User: A bulky tryptophan sits on a strand of my target, an IS200/IS605 family transposase from Chloroflexota. How does this 76-residue minibinder meet the surface around it?

Target: MSFWRTYYHIVWATKNRAPLIKAEFEATLYQYLVFKAQSLETRIYAINGWFDHVHIVGAIPPKHAVAHVVKQLKGASTHYLNHVVQVPDKFAWQRGYGVFTLGERQRANAEAYVAQQKQHHMQQTVNAWLERTDAFDEGPPDAGLLPENMAGRPLHVKEPAWLYDLIGDGIPF

Starting binder: MSSAEEAARRFLESLEKLSEEELEELRREGAGTLILVVTKEELEEVKRAAEKYPIPKKISVSYSRKRGLYQVQISI

This is the structural model for those sequences.
Amino acid sequence: MSFWRTYYHIVWATKNRAPLIKAEFEATLYQYLVFKAQSLETRIYAINGWFDHVHIVGAIPPKHAVAHVVKQLKGASTHYLNHVVQVPDKFAWQRGYGVFTLGERQRANAEAYVAQQKQHHMQQTVNAWLERTDAFDEGPPDAGLLPENMAGRPLHVKEPAWLYDLIGDGIPF
Amino acid sequence: MSSAEEAARRFLESLEKLSEEELEELRREGAGTLILVVTKEELEEVKRAAEKYPIPKKISVSYSRKRGLYQVQISI
């Protein structure tokens, strides 16, 4: 394979969503994630977050599983913060992550969303779909394939209307 | 306009909509940092865009010669 354009919006949270990403090392954490991603042949375009999670827009080669890249980034950054930076409190990530694929136009919109993380959280304008990091991975629902007797969980999720705004034509301006 | 320039504008515009109290909370609790990884042309676009916003911020740039890309950090 010689040509690929496989973009993702990726999100994962701190252990128990504790506010572990502190001002004194937020930038160091992001810098390290960008550095580590390059050893995984992964190009990060944008990284931002909140006290308890990070958002990444990146490109991952088709030959690498997204789950593997995320696992390596989470593990390496935990080790780096605890043992090299030696942050005051033990740093840990929560199991699980959220991921969406992006087309080229969607990548720009995802970068804009990621850039506005601080405002979204301060003013409660977050996109709940893009913030999802549940440890249980159900994937998109299969029409009628999941048994109705599965423990009361939703068997499918209707896509929110705002998702189409992220896929829409043109850059907002 | 590149997607990096747009992301930088959105970051700074969104912070300008916050009150001074909200901004100080970000500085105290979470530092308000965005990182973009960009080409040389995109770097210049990001820097020019950021200059249009009076909100106090720091822009730090590092370059990877082996990778040919710039890491741009914008912090409040």
């Amino acid at each position: 394979m010689s040509f690929w354009r496989t973009y993702y919006h990726i999100v994962w949270a701190t252990k128990n969503r504790a506010p572990l990403i502190k001002a004194e090392f937020e930038a160091t954490l992001y810098q390290y994630l960008v550095f580590k991603a390059q050893s995984l042949e992964t190009r990060i375009y944008a990284i931002n977050g909140w006290f308890d999670h990070v958002h990444i827009v990146g490109a991952i080669p088709p030959k690498h599983a997204v789950a593997h890249v995320v696992k390596q980034l989470k593990g390496a950054s935990t080790h780096y913060l605890n043992h090299v930076v030696q942050v005051p409190d033990k740093f840990a990530w929560q199991r699980g992550y959220g991921v969406f694929t992006l087309g080229e136009r969607q990548r720009a919109n995802a970068e804009a969303y990621v850039a506005q993380q601080k405002q979204h959280h301060m003013q409660q304008t977050v996109n709940a779909w893009l913030e999802r990091t549940d440890a249980f991975d159900e994937g998109p629902p299969d029409a009628g394939l999941l048994p109705e007797n599965m423990a009361g969980r939703p068997l499918h999720v209707k896509e929110p209307a705002w998702l189409y705004d992220l896929i829409g034509d043109g850059i907002p301006f | 306009m590149s997607s990096a320039e747009e992301a930088a504008r959105r970051f700074l515009e969104s912070l300008e909509k916050l009150s001074e109290e909200e901004l100080e909370e970000l500085r105290r609790e979470g530092a308000g940092t965005l990182i973009l990884v960009v080409t040389k042309e995109e770097l210049e676009e990001v820097k020019r865009a950021a200059e249009k916003y009076p909100i106090p911020k720091k822009i730090s740039v590092s370059y990877s010669r082996k990778r040919g890309l710039y890491q741009v950090q914008i912090s409040i």

Advisor: The binder's first strand pairs with the target strand leading to that tryptophan, Trp50, while its two helices lie against the target's Ala108 to Gln123 stretch. All structures and outcomes here are computed, not measured, so real binding may differ.

User: Take the starting binder as the baseline. Its Glu29, in the second helix, touches target Phe51. What does E29K do?

Advisor: The calculation favors it, making this mutant the baseline. Lys29 keeps Phe51 and adds a backbone hydrogen bond with target Ala23. A positive charge may suit the neighborhood better, though no salt bridge appears.

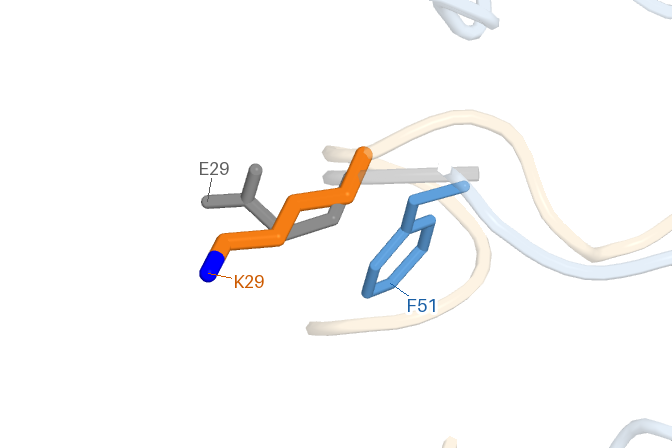
E29K beside target Phe51, with the old side chain gray, the new one orange and target residues blue. Dashes in these pictures mark polar contacts in a single prediction; only those that persist from model to model count as bonds in the text.

User: Binder Arg27 only grazes target Ala23, and Lys29 has the contacts just described. What about R27W+K29L?

Advisor: That is a poorer predicted binder. Trp27 finds no steady partner, and Leu29 touches target Trp50 and Phe51 but lacks the Ala23 bond. Binder Ala31 also loses Phe51. Either edit could be responsible.

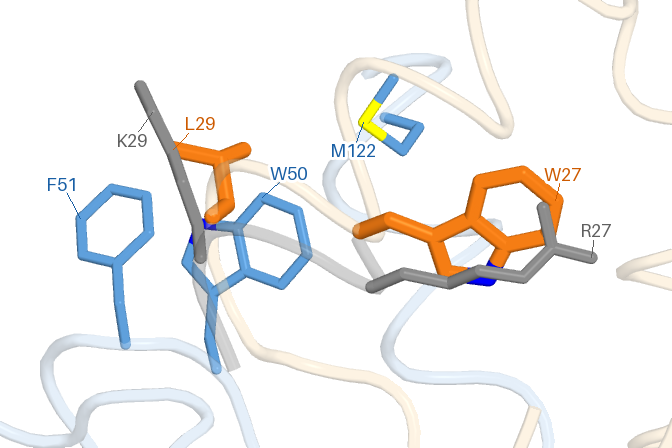
R27W+K29L near target Trp50, Phe51 and Met122.

User: And S3T+Q71R? Binder Ser3, in the first helix, touches target Ala108 and hydrogen-bonds to Glu111; Gln71, on the third strand, meets target Gln31 and Val34.

Advisor: The pair is disfavored by the calculation. Thr3 touches Ala108 and Glu111 without the hydrogen bond, Arg71 keeps only Gln31, and binder Ser64 loses its bond to target Gln38. The missing polar contacts may explain the drop.

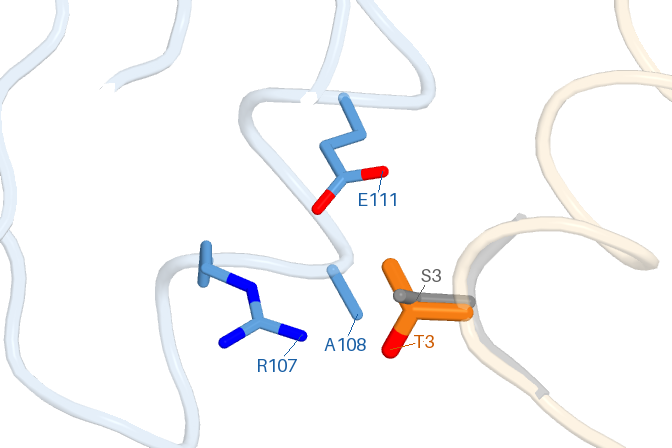
S3T with target Arg107, Ala108 and Glu111.

User: On the binder's first strand, Thr33 hydrogen-bonds to target Glu26 and rests against Ala27 and Tyr30. Binder Gln73 bonds to target Gln31. How does T33N+Q73Y fare?

Advisor: It is a far poorer predicted binder. Asn33 keeps Glu26 and gains a backbone bond to target Asn48, but leaves Ala27 and Tyr30. Tyr73 trades the Gln31 bond for contact with Ala27. Both losses could matter.

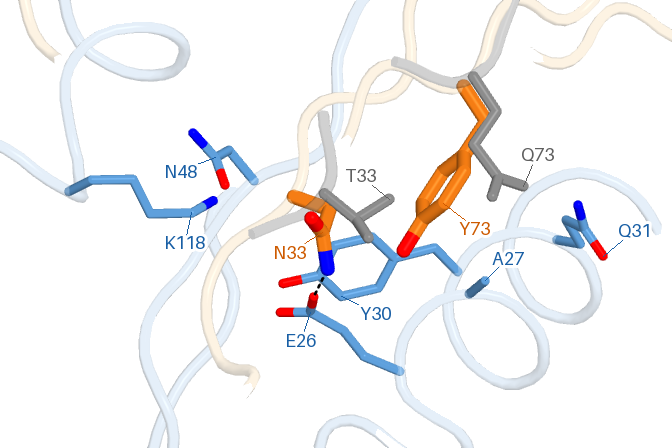
T33N+Q73Y among target Glu26, Ala27, Tyr30, Gln31, Asn48 and Lys118.

User: What about I35T+Q73Y? Gln73 has that Gln31 bond, while binder Ile35 touches target Tyr30 and Gln31 and pairs backbones with Ile47.

Advisor: The calculation strongly disfavors this too. Thr35 retains the pairing and Tyr30 but loses Gln31, which Tyr73 touches without bonding. Smaller, more polar threonine probably fills the space less well. Q73Y is common to both mutants, making it suspect, but it is never tested alone.

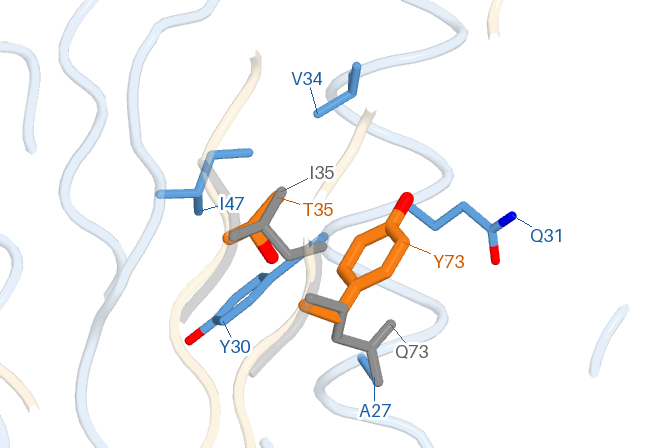
I35T+Q73Y with target Ala27, Tyr30, Gln31, Val34 and Ile47.

User: Binder Leu34, on the first strand, lies against target Asn48 and Ala115. What happens with L34N?

Advisor: The mutant is a much poorer predicted binder, with no reliable bound arrangement from which to read contacts. Leucine bridges a target strand and helix, and a polar amide is probably costly to bury there.

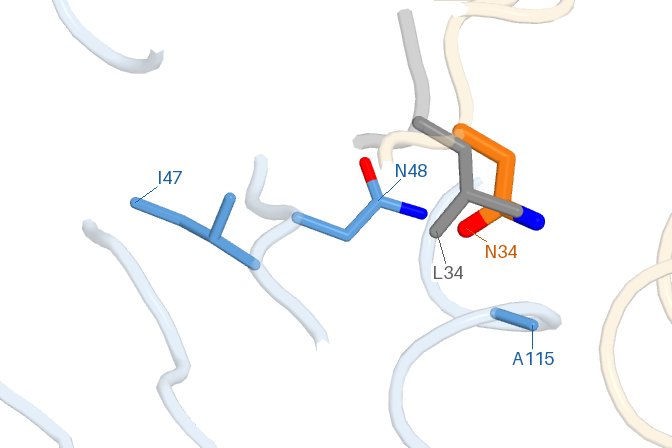
L34N near target Ile47, Asn48 and Ala115.

User: Next is A31S+L34F, involving the same leucine. Binder Ala31, in a loop, touches target Trp50, Phe51 and Lys118, bonding to the last through its backbone.

Advisor: This pair is favored by the calculation and becomes the baseline. Ser31 adds hydrogen bonds to target Glu26, Lys118 and the Gly49 backbone. Phe34 keeps leucine's partners and also reaches Ala46, Ile47 and Val114. Fuller hydrophobic packing and the new hydroxyl could both help, even though binder Lys29 loses its Ala23 bond.

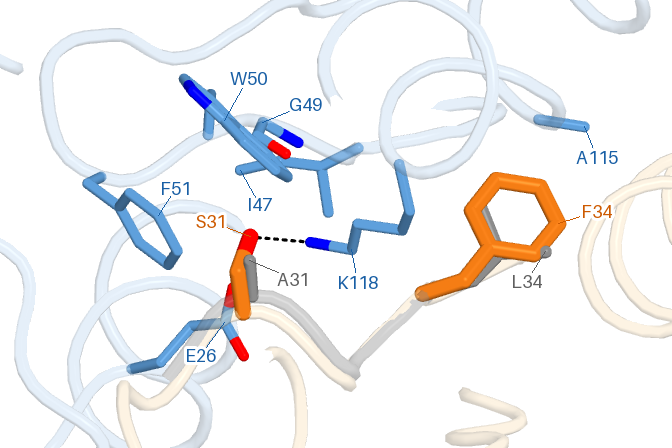
A31S+L34F amid target Glu26, Ile47, Gly49, Trp50, Phe51, Ala115 and Lys118.

User: Binder Ile35 now touches target Tyr30, Gln31 and Ile47, still pairing with the last. What does I35W give?

Advisor: A far poorer predicted binder. Trp35 touches target Ala27, Tyr30 and Asn48, and its backbone bonds to Ala115 instead of Ile47. Binder Ser31 loses its Glu26 and Gly49 bonds. The large ring seems to push the strand out of place.

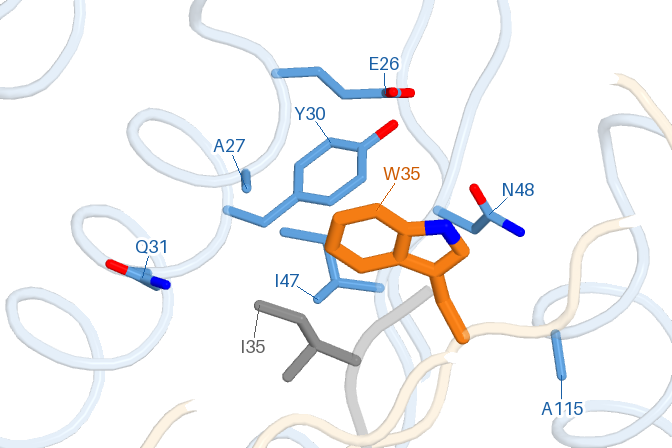
I35W with target Glu26, Ala27, Tyr30, Gln31, Ile47, Asn48 and Ala115.

User: Further along, binder Leu36 touches target Ala46. Val37 meets target Val34 and Ile44, with backbone bonds to Arg43 and Tyr45. How about L36M+V37D?

Advisor: It is heavily disfavored by the calculation. Met36 moves to Tyr45, while Asp37 leaves Val34 and pairs with Ile44 instead of Tyr45. Binder Glu42 gains a salt bridge to target Arg43, evidently not enough. A charge in a hydrophobic spot plausibly upsets the pairing, though methionine may contribute.

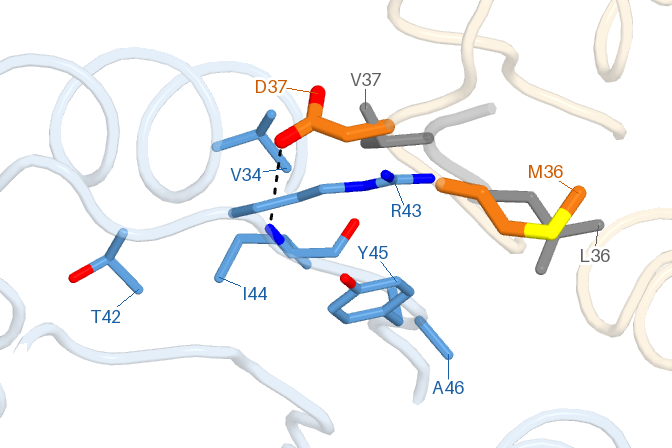
L36M+V37D along target Val34, Thr42, Arg43, Ile44, Tyr45 and Ala46.

User: Binder Arg67, in a loop, touches target Gln38 and Arg43 and bonds to the Thr42 backbone; Gln71 touches target Gln31. And R67Y+Q71S?

Advisor: Predicted binding is about the same, so the baseline stays. Tyr67 touches Gln38 and bonds to its backbone, and Ser71 hydrogen-bonds to Gln31. The new contacts may simply offset the old.

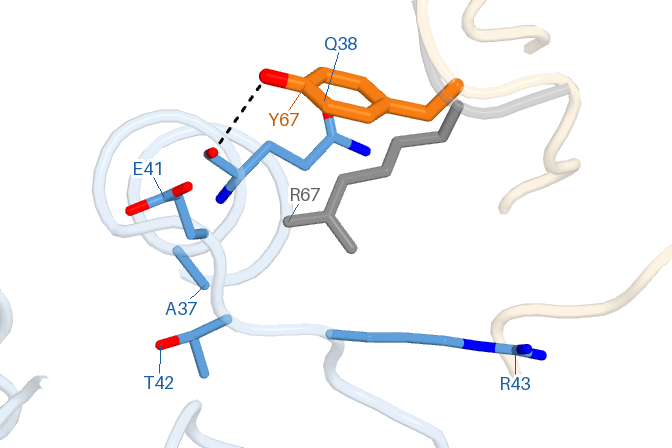
R67Y near target Ala37, Gln38, Glu41, Thr42 and Arg43.

User: In the first helix, binder Ala4 just brushes target Glu111. What does A4Y do?

Advisor: The calculation disfavors it by a wide margin. Tyr4 touches target Tyr45 and Glu111 and hydrogen-bonds to the latter, so the contacts do not explain the drop. Crowding is one possibility.

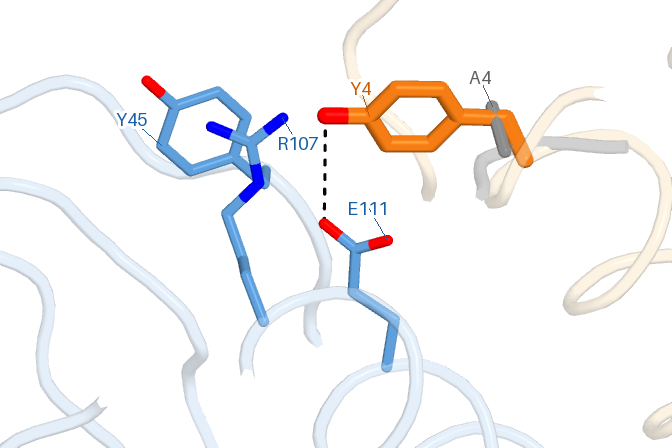
A4Y with target Tyr45, Arg107 and Glu111.

User: In that helix, Arg10 touches target Gln116, and Leu12 has no lasting target contact. What about R10A+L12F?

Advisor: This is a better predicted binder and takes over as the baseline. Ala10 touches target Ala112 as well as Gln116; Phe12 stays off the target. Binder Ser31 loses its Gly49 bond and its backbone bond to Lys118. The contacts hardly explain the gain: alanine might let the helix settle closer, or phenylalanine might steady the binder's fold.

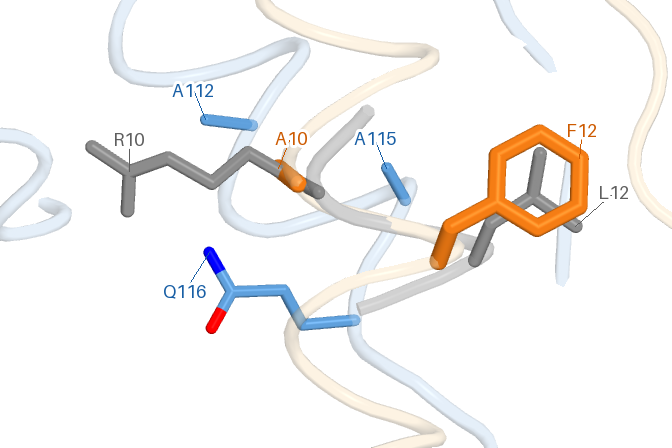
R10A+L12F with target Ala112, Ala115 and Gln116.

User: Binder Thr33 touches target Glu26, Ala27 and Tyr30, with a side-chain bond to Glu26 and backbone bonds to Glu26 and Lys118. How does T33E compare?

Advisor: The calculation is essentially indifferent, and threonine stays. Glu33 loses the side-chain bond but keeps the rest. That suggests the hydroxyl is dispensable, while contact with Ala27 and Tyr30, which Asn33 lacked, may matter more.

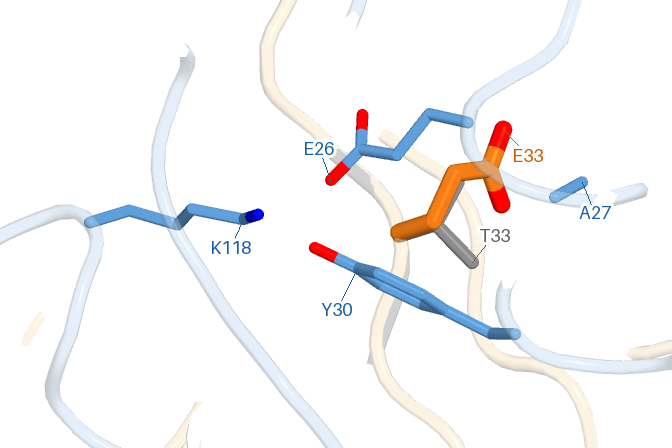
T33E beside target Glu26, Ala27, Tyr30 and Lys118.

User: Binder Ala7, in the first helix, rests against target Glu111. And A7H?

Advisor: That makes a poorer predicted binder. His7 touches target Ala108, Glu111 and Ala112, bonding to the first two, but binder Ser3 loses Arg107, Ala108 and Glu111. The bulkier side chain probably lifts the start of the helix away.

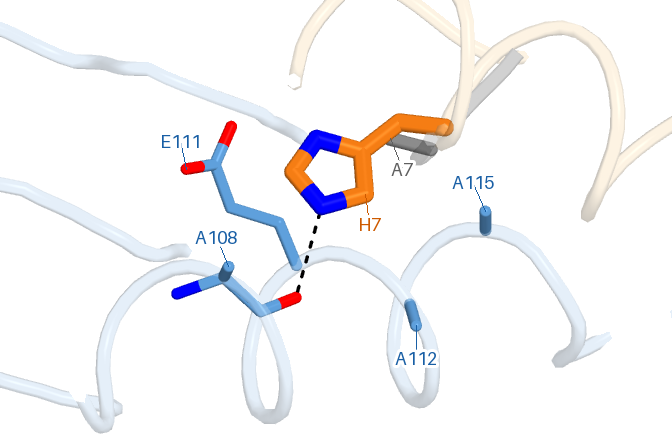
A7H among target Ala108, Glu111, Ala112 and Ala115.

User: S31A+F34L restores two original residues. Binder Ser31 bonds to target Glu26 and Lys118 beside Trp50 and Phe51, and Phe34 spans Ala46, Ile47, Asn48, Val114 and Ala115. What follows?

Advisor: The reversal is disfavored by the calculation. Ala31 lacks serine's side-chain bonds, and Leu34 reaches only Asn48 and Ala115. This supports the serine and phenylalanine together, without separating their contributions.

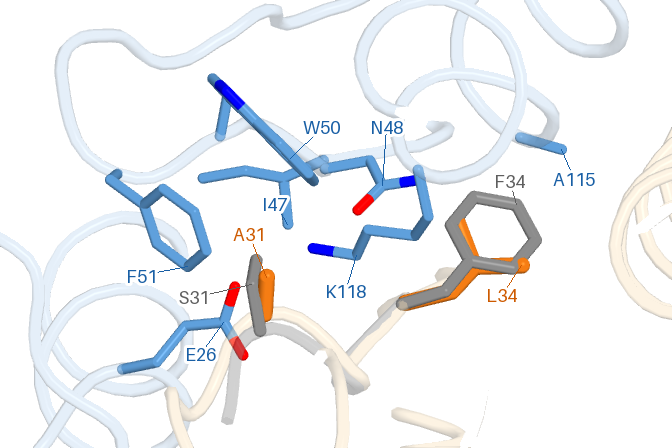
S31A+F34L with target Glu26, Ile47, Asn48, Trp50, Phe51, Ala115 and Lys118.

User: Binder Ser14, in the first helix, touches target Gln116 and Gln119, and Arg67 touches Gln38 and Arg43. What about S14A+R67G?

Advisor: Predicted binding is little changed, and the baseline stands. Ala14 keeps both glutamines, while Gly67 makes no steady contact. Since tyrosine was also tolerated at 67, the arginine probably contributes little.

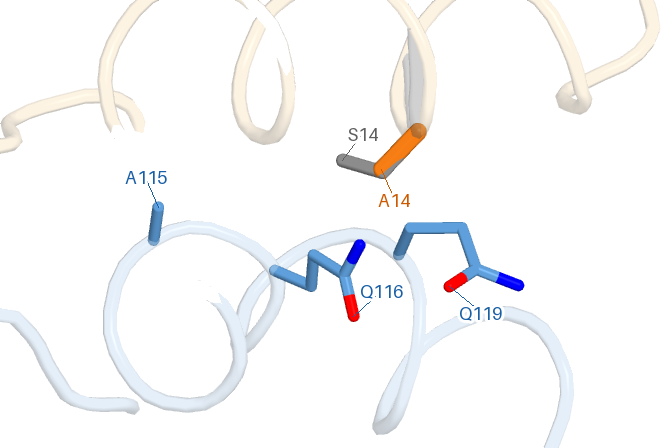
S14A beside target Ala115, Gln116 and Gln119.

User: Which design is best overall?

Advisor: The one carrying R10A+L12F+E29K+A31S+L34F, a far better predicted binder than the start, with a confidently modelled interface.

Final binder: MSSAEEAARAFFESLEKLSEEELEELRRKGSGTFILVVTKEELEEVKRAAEKYPIPKKISVSYSRKRGLYQVQISI

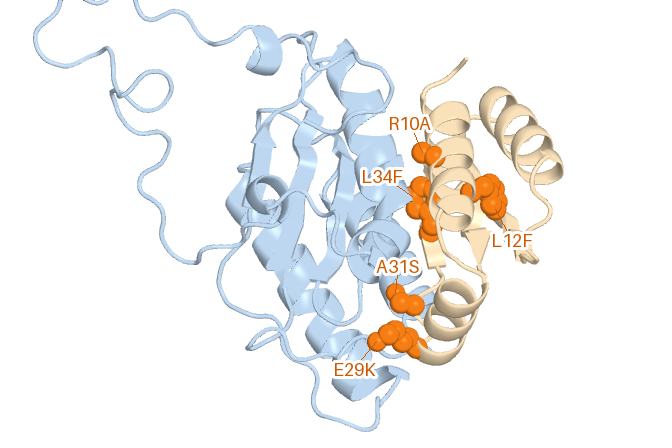
The final complex, with the target pale blue, the binder pale orange and side chains that differ from the start as orange spheres.

User: So what does this target want from a binder?

Advisor: The predictions favor a strand, binder positions 33 to 37, paired with target Tyr45 and Ile47 and carrying well-fitted hydrophobic side chains. That means phenylalanine at 34, between the target's strand and its Val114 and Ala115, isoleucine at 35 against Tyr30, and probably leucine at 36 and valine at 37.

Around target Trp50 and Phe51, they favor lysine at binder position 29 and, together with Phe34, serine at 31 bonding to target Glu26 and Lys118. The binder's first helix does best with small residues at 4 and 7, and with Ala10 and Phe12 as a pair. Keeping binder Ser3 and Gln73 for their hydrogen bonds looks prudent, while positions 14 and 67 appear tolerant and 33 accepts glutamate.

The predictions argue against a polar residue at 34, tryptophan at 35, bulky side chains facing target Glu111 and, less certainly, a charge at 37 or tyrosine at 73.